The starting design was a 75-residue minibinder that lay against a Pipefishvirus tail assembly chaperone, using its second, third and fourth helices.

Target sequence: MAEQYVTIEGTGTAVILKKGERRQVALTSRVTRLVARGYVQIVDYHGPTADDPQELPDETPDQAPEPEVTEAPAKNASADTWRKFVAGPAGIPGVEAEQIAETGRDELIAAWEAYTEAQRGGHS

Starting binder: SPFMRRMLRRRLERMIRRLEARPDLFEELFIATTRFIIENGLASSLMLSIITTSFLADDPSATIRLLYSVADRIQ

Computed backbone of the complex, before any changes:
Amino acid sequence: MAEQYVTIEGTGTAVILKKGERRQVALTSRVTRLVARGYVQIVDYHGPTADDPQELPDETPDQAPEPEVTEAPAKNASADTWRKFVAGPAGIPGVEAEQIAETGRDELIAAWEAYTEAQRGGHS
Amino acid sequence: SPFMRRMLRRRLERMIRRLEARPDLFEELFIATTRFIIENGLASSLMLSIITTSFLADDPSATIRLLYSVADRIQ
């Protein structure tokens, strides 16, 4: 479980992140090697203790079994409904509403199906 | 052209198999594979973002499954 997050910025040398484009990621060995090779650079560090949500109303112990995780929209729902779902907390991590503001329903459904299939791995 | 699409799918699948076979070269092979996908218009920017997120999270199994999903959707 990654404990430190960083903001990386593309250097324009690889297609994984456009020059100047930024993303927050866990500081994994993968990211470290990409930095060492010059594909991305770290522009900010977010320490675990600085981001630790200590004041959260503690833990509602495993109140996570929310139906919304299983509430993907119907396939005939509107594109706007699918955009809200995919960008929402039960959707695809890291997808911003702005990024998909004009993305069509069929593409959103296809992306969701590919994402969920990749996450299942044949065994959850 | 159906012939061109079949050739692109086969080429992409071969590149993905190289990723599976050479985890020691995963970064370089992933970058080459995504360049191929972008140059040939084989995936939307949304799908590329999802794949890149999985790659940066150091989840090679999910990354490979997503890449195969791209190959499977080439008409």

Helix 2 offered glutamates to the target's Arg30, Arg33 and Arg37, and hydrophobic side chains to the target loop from Ala14 to Ile16. Helix 3 bridged two greasy patches, setting Leu46 against target Val95, Ile100 and Ala111, and Leu56 against the target's strands. Helix 4 followed the target helix from Ala110 to Gly121. All structures and effects here come from computational prediction, and real binding may differ. Each candidate was built on the best design so far, its parent, and mutations always refer to the binder.

The first candidate had aspartate in place of Thr53, which hydrogen-bonded to target Arg23, and tyrosine in place of Asp58, which formed a salt bridge with target Arg30. The calculation disfavored the pair and could not place the binder reliably. Losing the salt bridge may have mattered, but the two effects could not be separated.

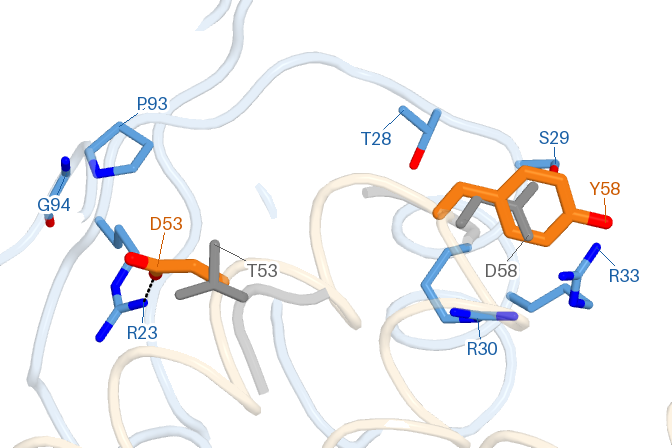
Asp53 and Tyr58 near target Arg23, Arg30 and Gly94, with old side chains gray, new ones orange and target residues blue. Dashes in these pictures mark polar contacts in a single prediction; a bond that most other predictions lack is treated as absent in the text.

Tryptophan went in place of Leu56, which rested on target Ile8, Arg23 and Val25 and bonded through its backbone to Thr28. This was expected to hurt. The indole kept the strand contacts and reached target Ile16, Val31 and Leu34, even hydrogen-bonding to the Ile16 backbone. Those added contacts did not explain the result, though the large ring may have strained the fit.

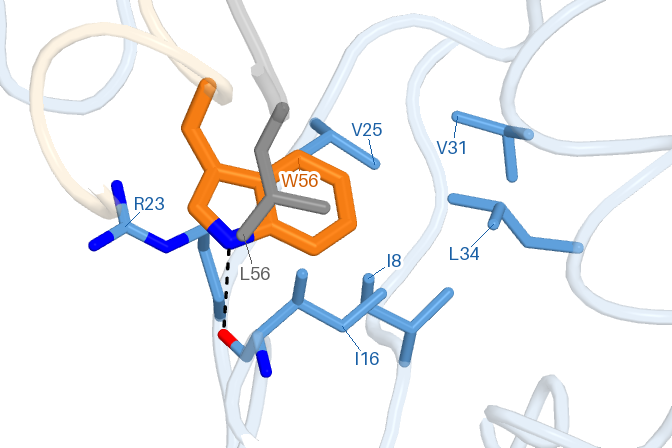
Tryptophan in place of Leu56, among target Ile8, Ile16, Arg23, Val25, Val31 and Leu34.

Histidine in place of Leu56 altered the same contact with the target's strands. It was strongly disfavored, and no dependable binding arrangement emerged. Taken with tryptophan, it suggested that this largely hydrophobic patch suited an aliphatic side chain better than a bulky or polar ring.

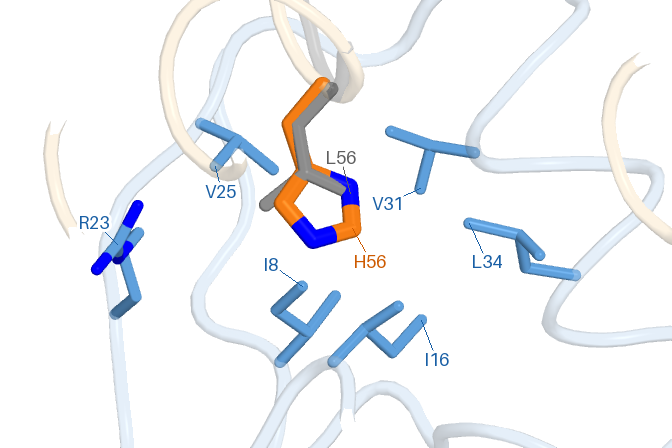
Histidine in place of Leu56, overlaid on the parent's pose beside target Ile8, Ile16 and Val25.

Another candidate combined serine in place of Met47, which lay on target Ala111 and Ala114, with tryptophan in place of Leu56 at the strands. Together they were expected to hurt badly, and the binder's position became uncertain. Since tryptophan alone had cost less, removing methionine's cover of the alanines probably added to the damage.

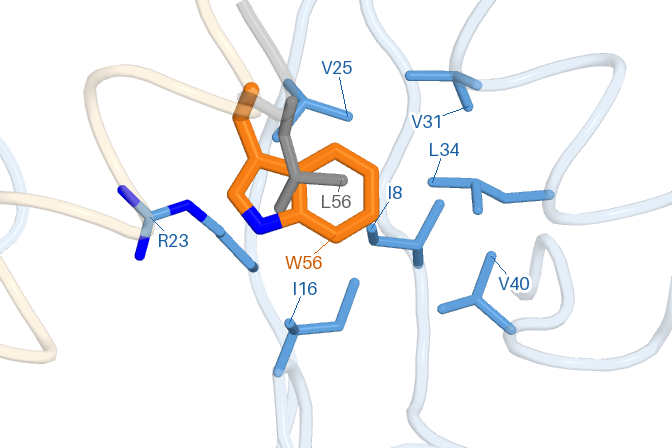
Tryptophan in place of Leu56 in the double mutant, near target Ile8, Val25, Leu34 and Val40.

Asparagine was tried in place of Ser49, a hydrogen-bond partner of target Gln99. The calculation favored it, and this candidate became the parent. Asn49 kept that bond, leaned against Gln99 and also bonded to target Arg23, while binder Ser45 gained bonds to target Gln99 and Glu102. The longer amide seemed to link two parts of the target that serine had not spanned.

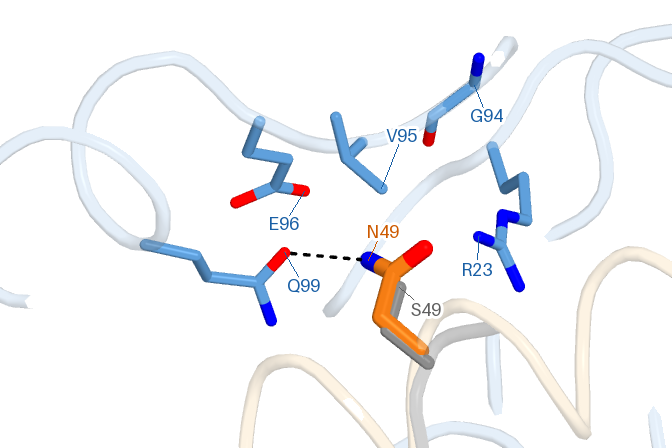
Asparagine in place of Ser49, with target Arg23, Glu96 and Gln99.

Next came phenylalanine in place of Leu46, which now sat against target Val95, Thr103 and Ala111. It was heavily disfavored. The ring additionally touched target Val86, Ile100 and Leu108, but neighboring binder Ser45 lost its new hydrogen bonds. Making room for the ring may have displaced the start of helix 3.

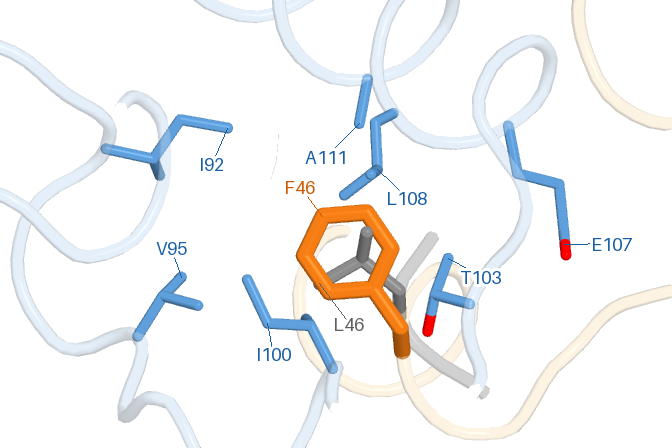
Phenylalanine in place of Leu46, among target Val95, Ile100, Thr103, Leu108 and Ala111.

On helix 4, tryptophan went in place of Leu66, which covered target Ala114 and Ala118, and leucine in place of Arg73, which only grazed target Ala110. The combination was expected to hurt considerably. Trp66 lay on target Ile92 and Tyr115 instead, Leu73 took over Ala114, and binder Ser45 again lost its bonds. The helix had apparently slipped along the target, through either mutation or both.

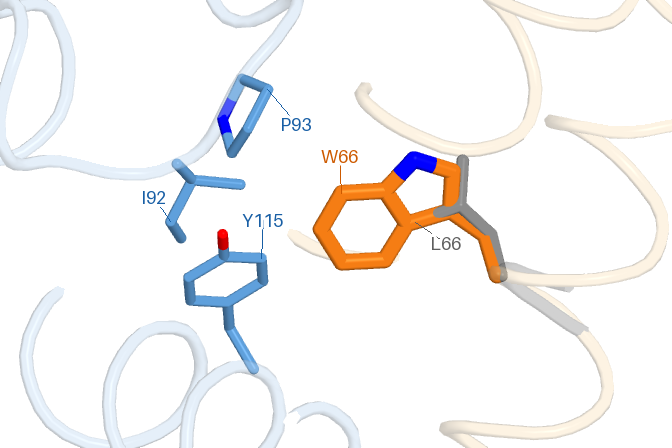
Tryptophan in place of Leu66 near target Ile92, Pro93 and Tyr115, with the parent overlaid on the new pose.

Tyrosine in place of Leu46 was paired with glutamate in place of Asp58. The leucine occupied the patch around target Val95, and the aspartate touched target Thr28 and paired with Arg30. The calculation strongly disfavored this candidate and found no trustworthy pose. A ring at position 46 was again a plausible culprit, although the longer acid could also have contributed.

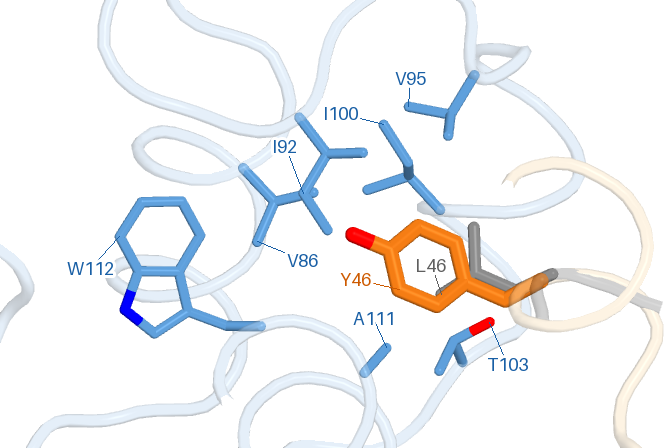
Tyrosine in place of Leu46, overlaid on the parent's pose near target Val86, Val95, Ile100 and Trp112.

Asparagine then went in place of Thr53, still bonded to target Arg23, and arginine in place of Ser61, which had no consistent partner. These were expected to help, and both joined Asn49 in the parent. Asn53 held Arg23 and also bonded to the backbone of target Gly94, while Arg61 reached the backbone of target Gly121. Glycine leaves its backbone accessible to polar side chains, and either new bond could have supplied the gain.

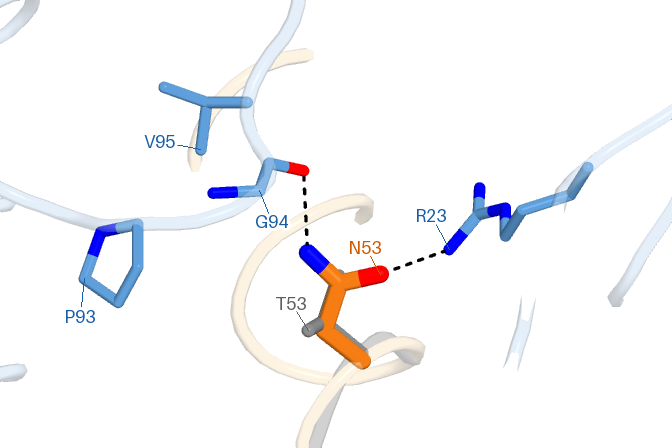
Asparagine in place of Thr53, beside target Arg23, Pro93, Gly94 and Val95.

Aspartate in place of Glu27 shortened an acid that formed salt bridges with target Arg30 and Arg33 and lay against them and Leu34. The calculation was essentially indifferent, so the parent stayed. Asp27 gave up the packing but kept the bridges and added target Arg37, perhaps an even trade.

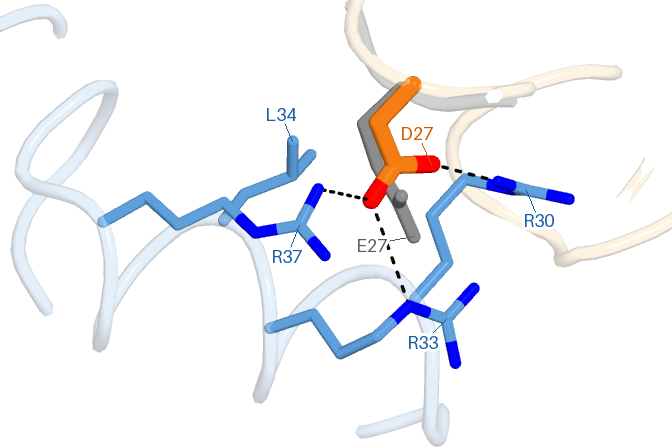
Aspartate in place of Glu27, facing target Arg30, Arg33, Leu34 and Arg37.

The next candidate carried isoleucine in place of Glu28, the charge partner of target Arg37, and leucine in place of Ser45, which bonded to target Gln99 and Glu102. It was disfavored. Ile28 merely rested on Arg37, and Leu45 found no lasting contact. Both positions faced polar groups, so the loss of polar partners was a likely cause.

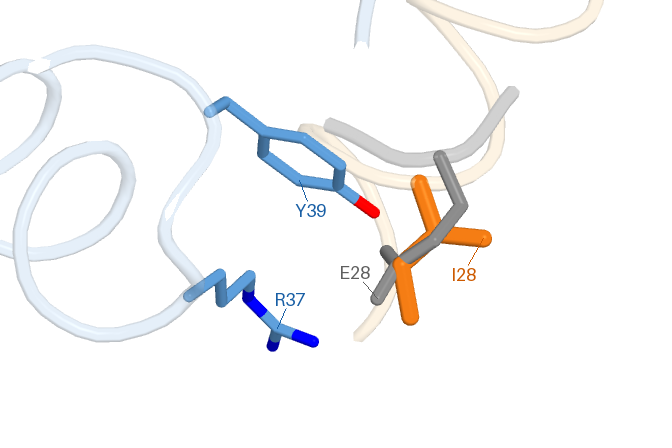
Isoleucine in place of Glu28, next to target Arg37 and Tyr39.

Leucine in place of Asp59 changed a loop residue with no regular hold on the target. The mutation was expected to hurt. Leucine made no steady contact either, and the small rearrangements elsewhere offered no clear explanation. Aspartate just ahead of a helix often stabilizes its first turn, so the cost may have lain within the binder.

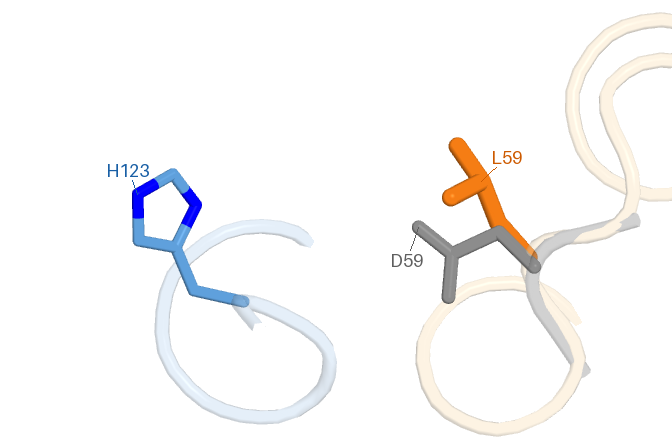
Leucine in place of Asp59, with target His123.

Tyrosine was put in place of Leu66, over target Ala114 and Ala118. The calculation disfavored it. Tyr66 kept both alanines and added target Tyr115, but contacts elsewhere were reshuffled, and binder Ser44 lost its bond to target Glu107. Alanines let helices approach closely, which may have left too little room for a ring, whether tyrosine or the earlier tryptophan.

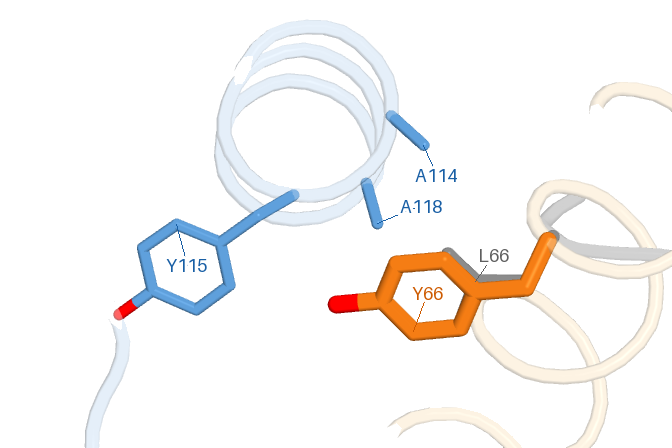
Tyrosine in place of Leu66, against target Ala114, Tyr115 and Ala118.

Methionine in place of Asn49 came with arginine in place of Phe55. The asparagine linked target Arg23 and Gln99, and the phenylalanine lay on target Arg30 and Leu34. This pair was expected to hurt severely, and the binder could not be docked with confidence. Methionine lacked the amide's hydrogen bonds, and arginine brought positive charge toward a basic surface, so either could have been responsible.

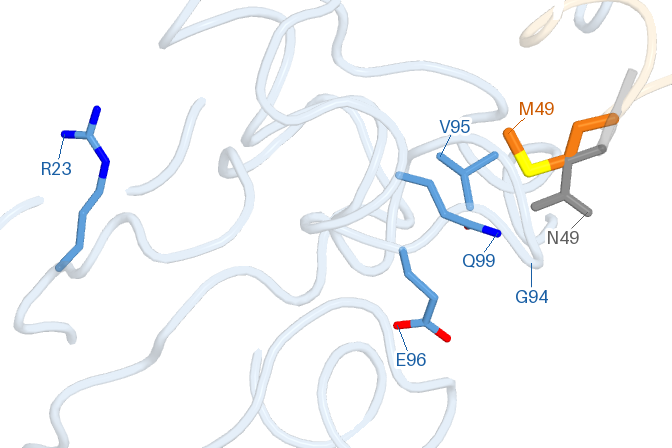
Methionine in place of Asn49, near target Arg23, Glu96 and Gln99.

Aspartate in place of Glu27, the partner of target Arg30 and Arg33, returned alongside asparagine in place of Pro60, which only brushed Arg30. The calculation favored this candidate, and both mutations were carried forward. Asp27 kept the salt bridges, and Asn60 hydrogen-bonded to Arg30. Because Asp27 alone had been neutral in the same parent, the gain probably depended on Asn60, by itself or together with the shorter acid.

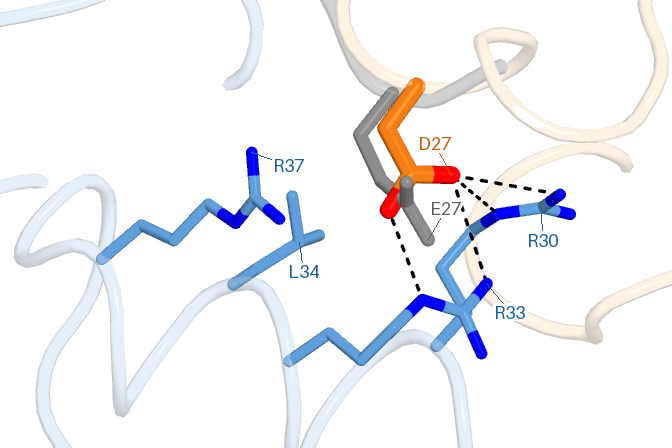
Aspartate in place of Glu27 in the double mutant, with target Arg30, Arg33, Leu34 and Arg37.

Along helix 2, aspartate went in place of Glu28, which engaged target Arg37 and Tyr39, and glutamine in place of Arg35, which rested on target Val15. The pair was expected to make little difference and was not kept. Asp28 preserved the salt bridge, though not the Tyr39 contacts, and Gln35 still covered Val15, which apparently sufficed.

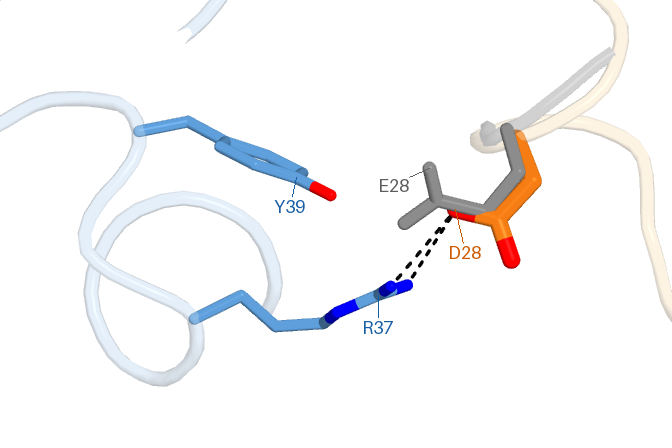
Aspartate in place of Glu28, beside target Arg37 and Tyr39.

Lysine in place of Ala32 and isoleucine in place of Leu67 altered two residues with no persistent target contact. The calculation disfavored them sharply. Neither new side chain engaged the target, yet the binder shifted, its Phe26 leaving target Arg30 and its Asp27 losing the salt bridges. A disturbance of the binder's own helix packing was a possible, indirect cause.

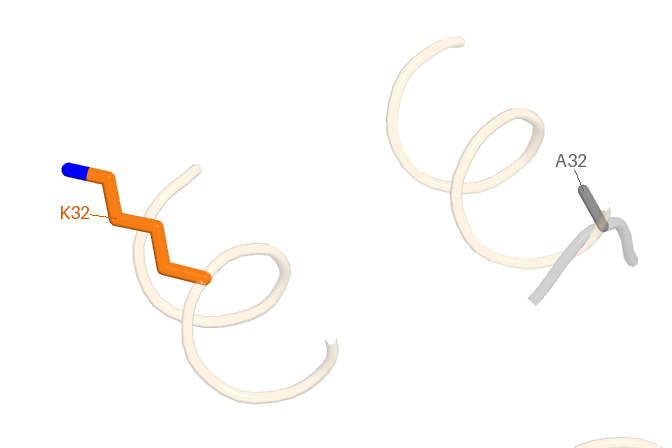
Lysine in place of Ala32, with the parent overlaid on the new pose and no target residue near enough to draw.

The best design overall therefore carried Asp27, Asn49, Asn53, Asn60 and Arg61. The calculation strongly favored it over the start and predicted its interface with confidence.

Final binder: SPFMRRMLRRRLERMIRRLEARPDLFDELFIATTRFIIENGLASSLMLNIITNSFLADDNRATIRLLYSVADRIQ

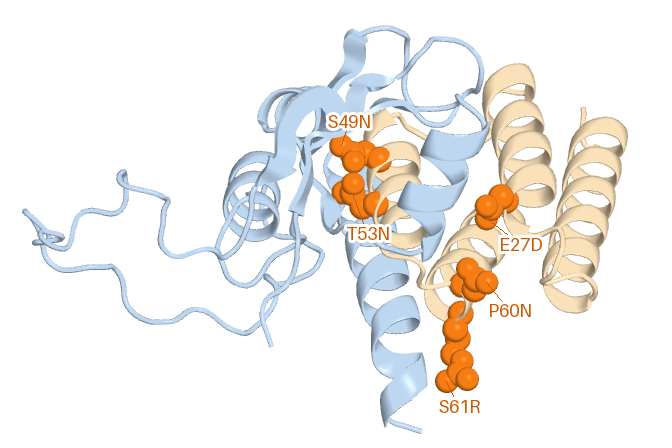
The final complex, with the target pale blue, the binder pale orange and side chains that differ from the start as orange spheres.

Against this target, the predictions favored moderately sized hydrophobic anchors surrounded by well-placed polar groups. On the binder, that meant leucine at 46, 56 and 66, with Met47 and Phe55 retained, although those two were only changed in pairs. The target's Arg30, Arg33 and Arg37 were best met by acids at binder positions 27, 28 and 58, with either length tolerated at the first two, and by an amide at 60. Asparagine at 49 gave the clearest single gain, linking target Arg23 and Gln99, while binder Asn53 and Arg61, which reached exposed target backbone, were favored jointly.

The predictions went against aromatic rings at the leucine anchors, even when they touched more of the target, and against candidates that traded polar partners for greasy side chains. They also argued for care at binder positions 32, 59 and 67, where mutations, alone or paired, were expected to hurt without making any steady contact with the target.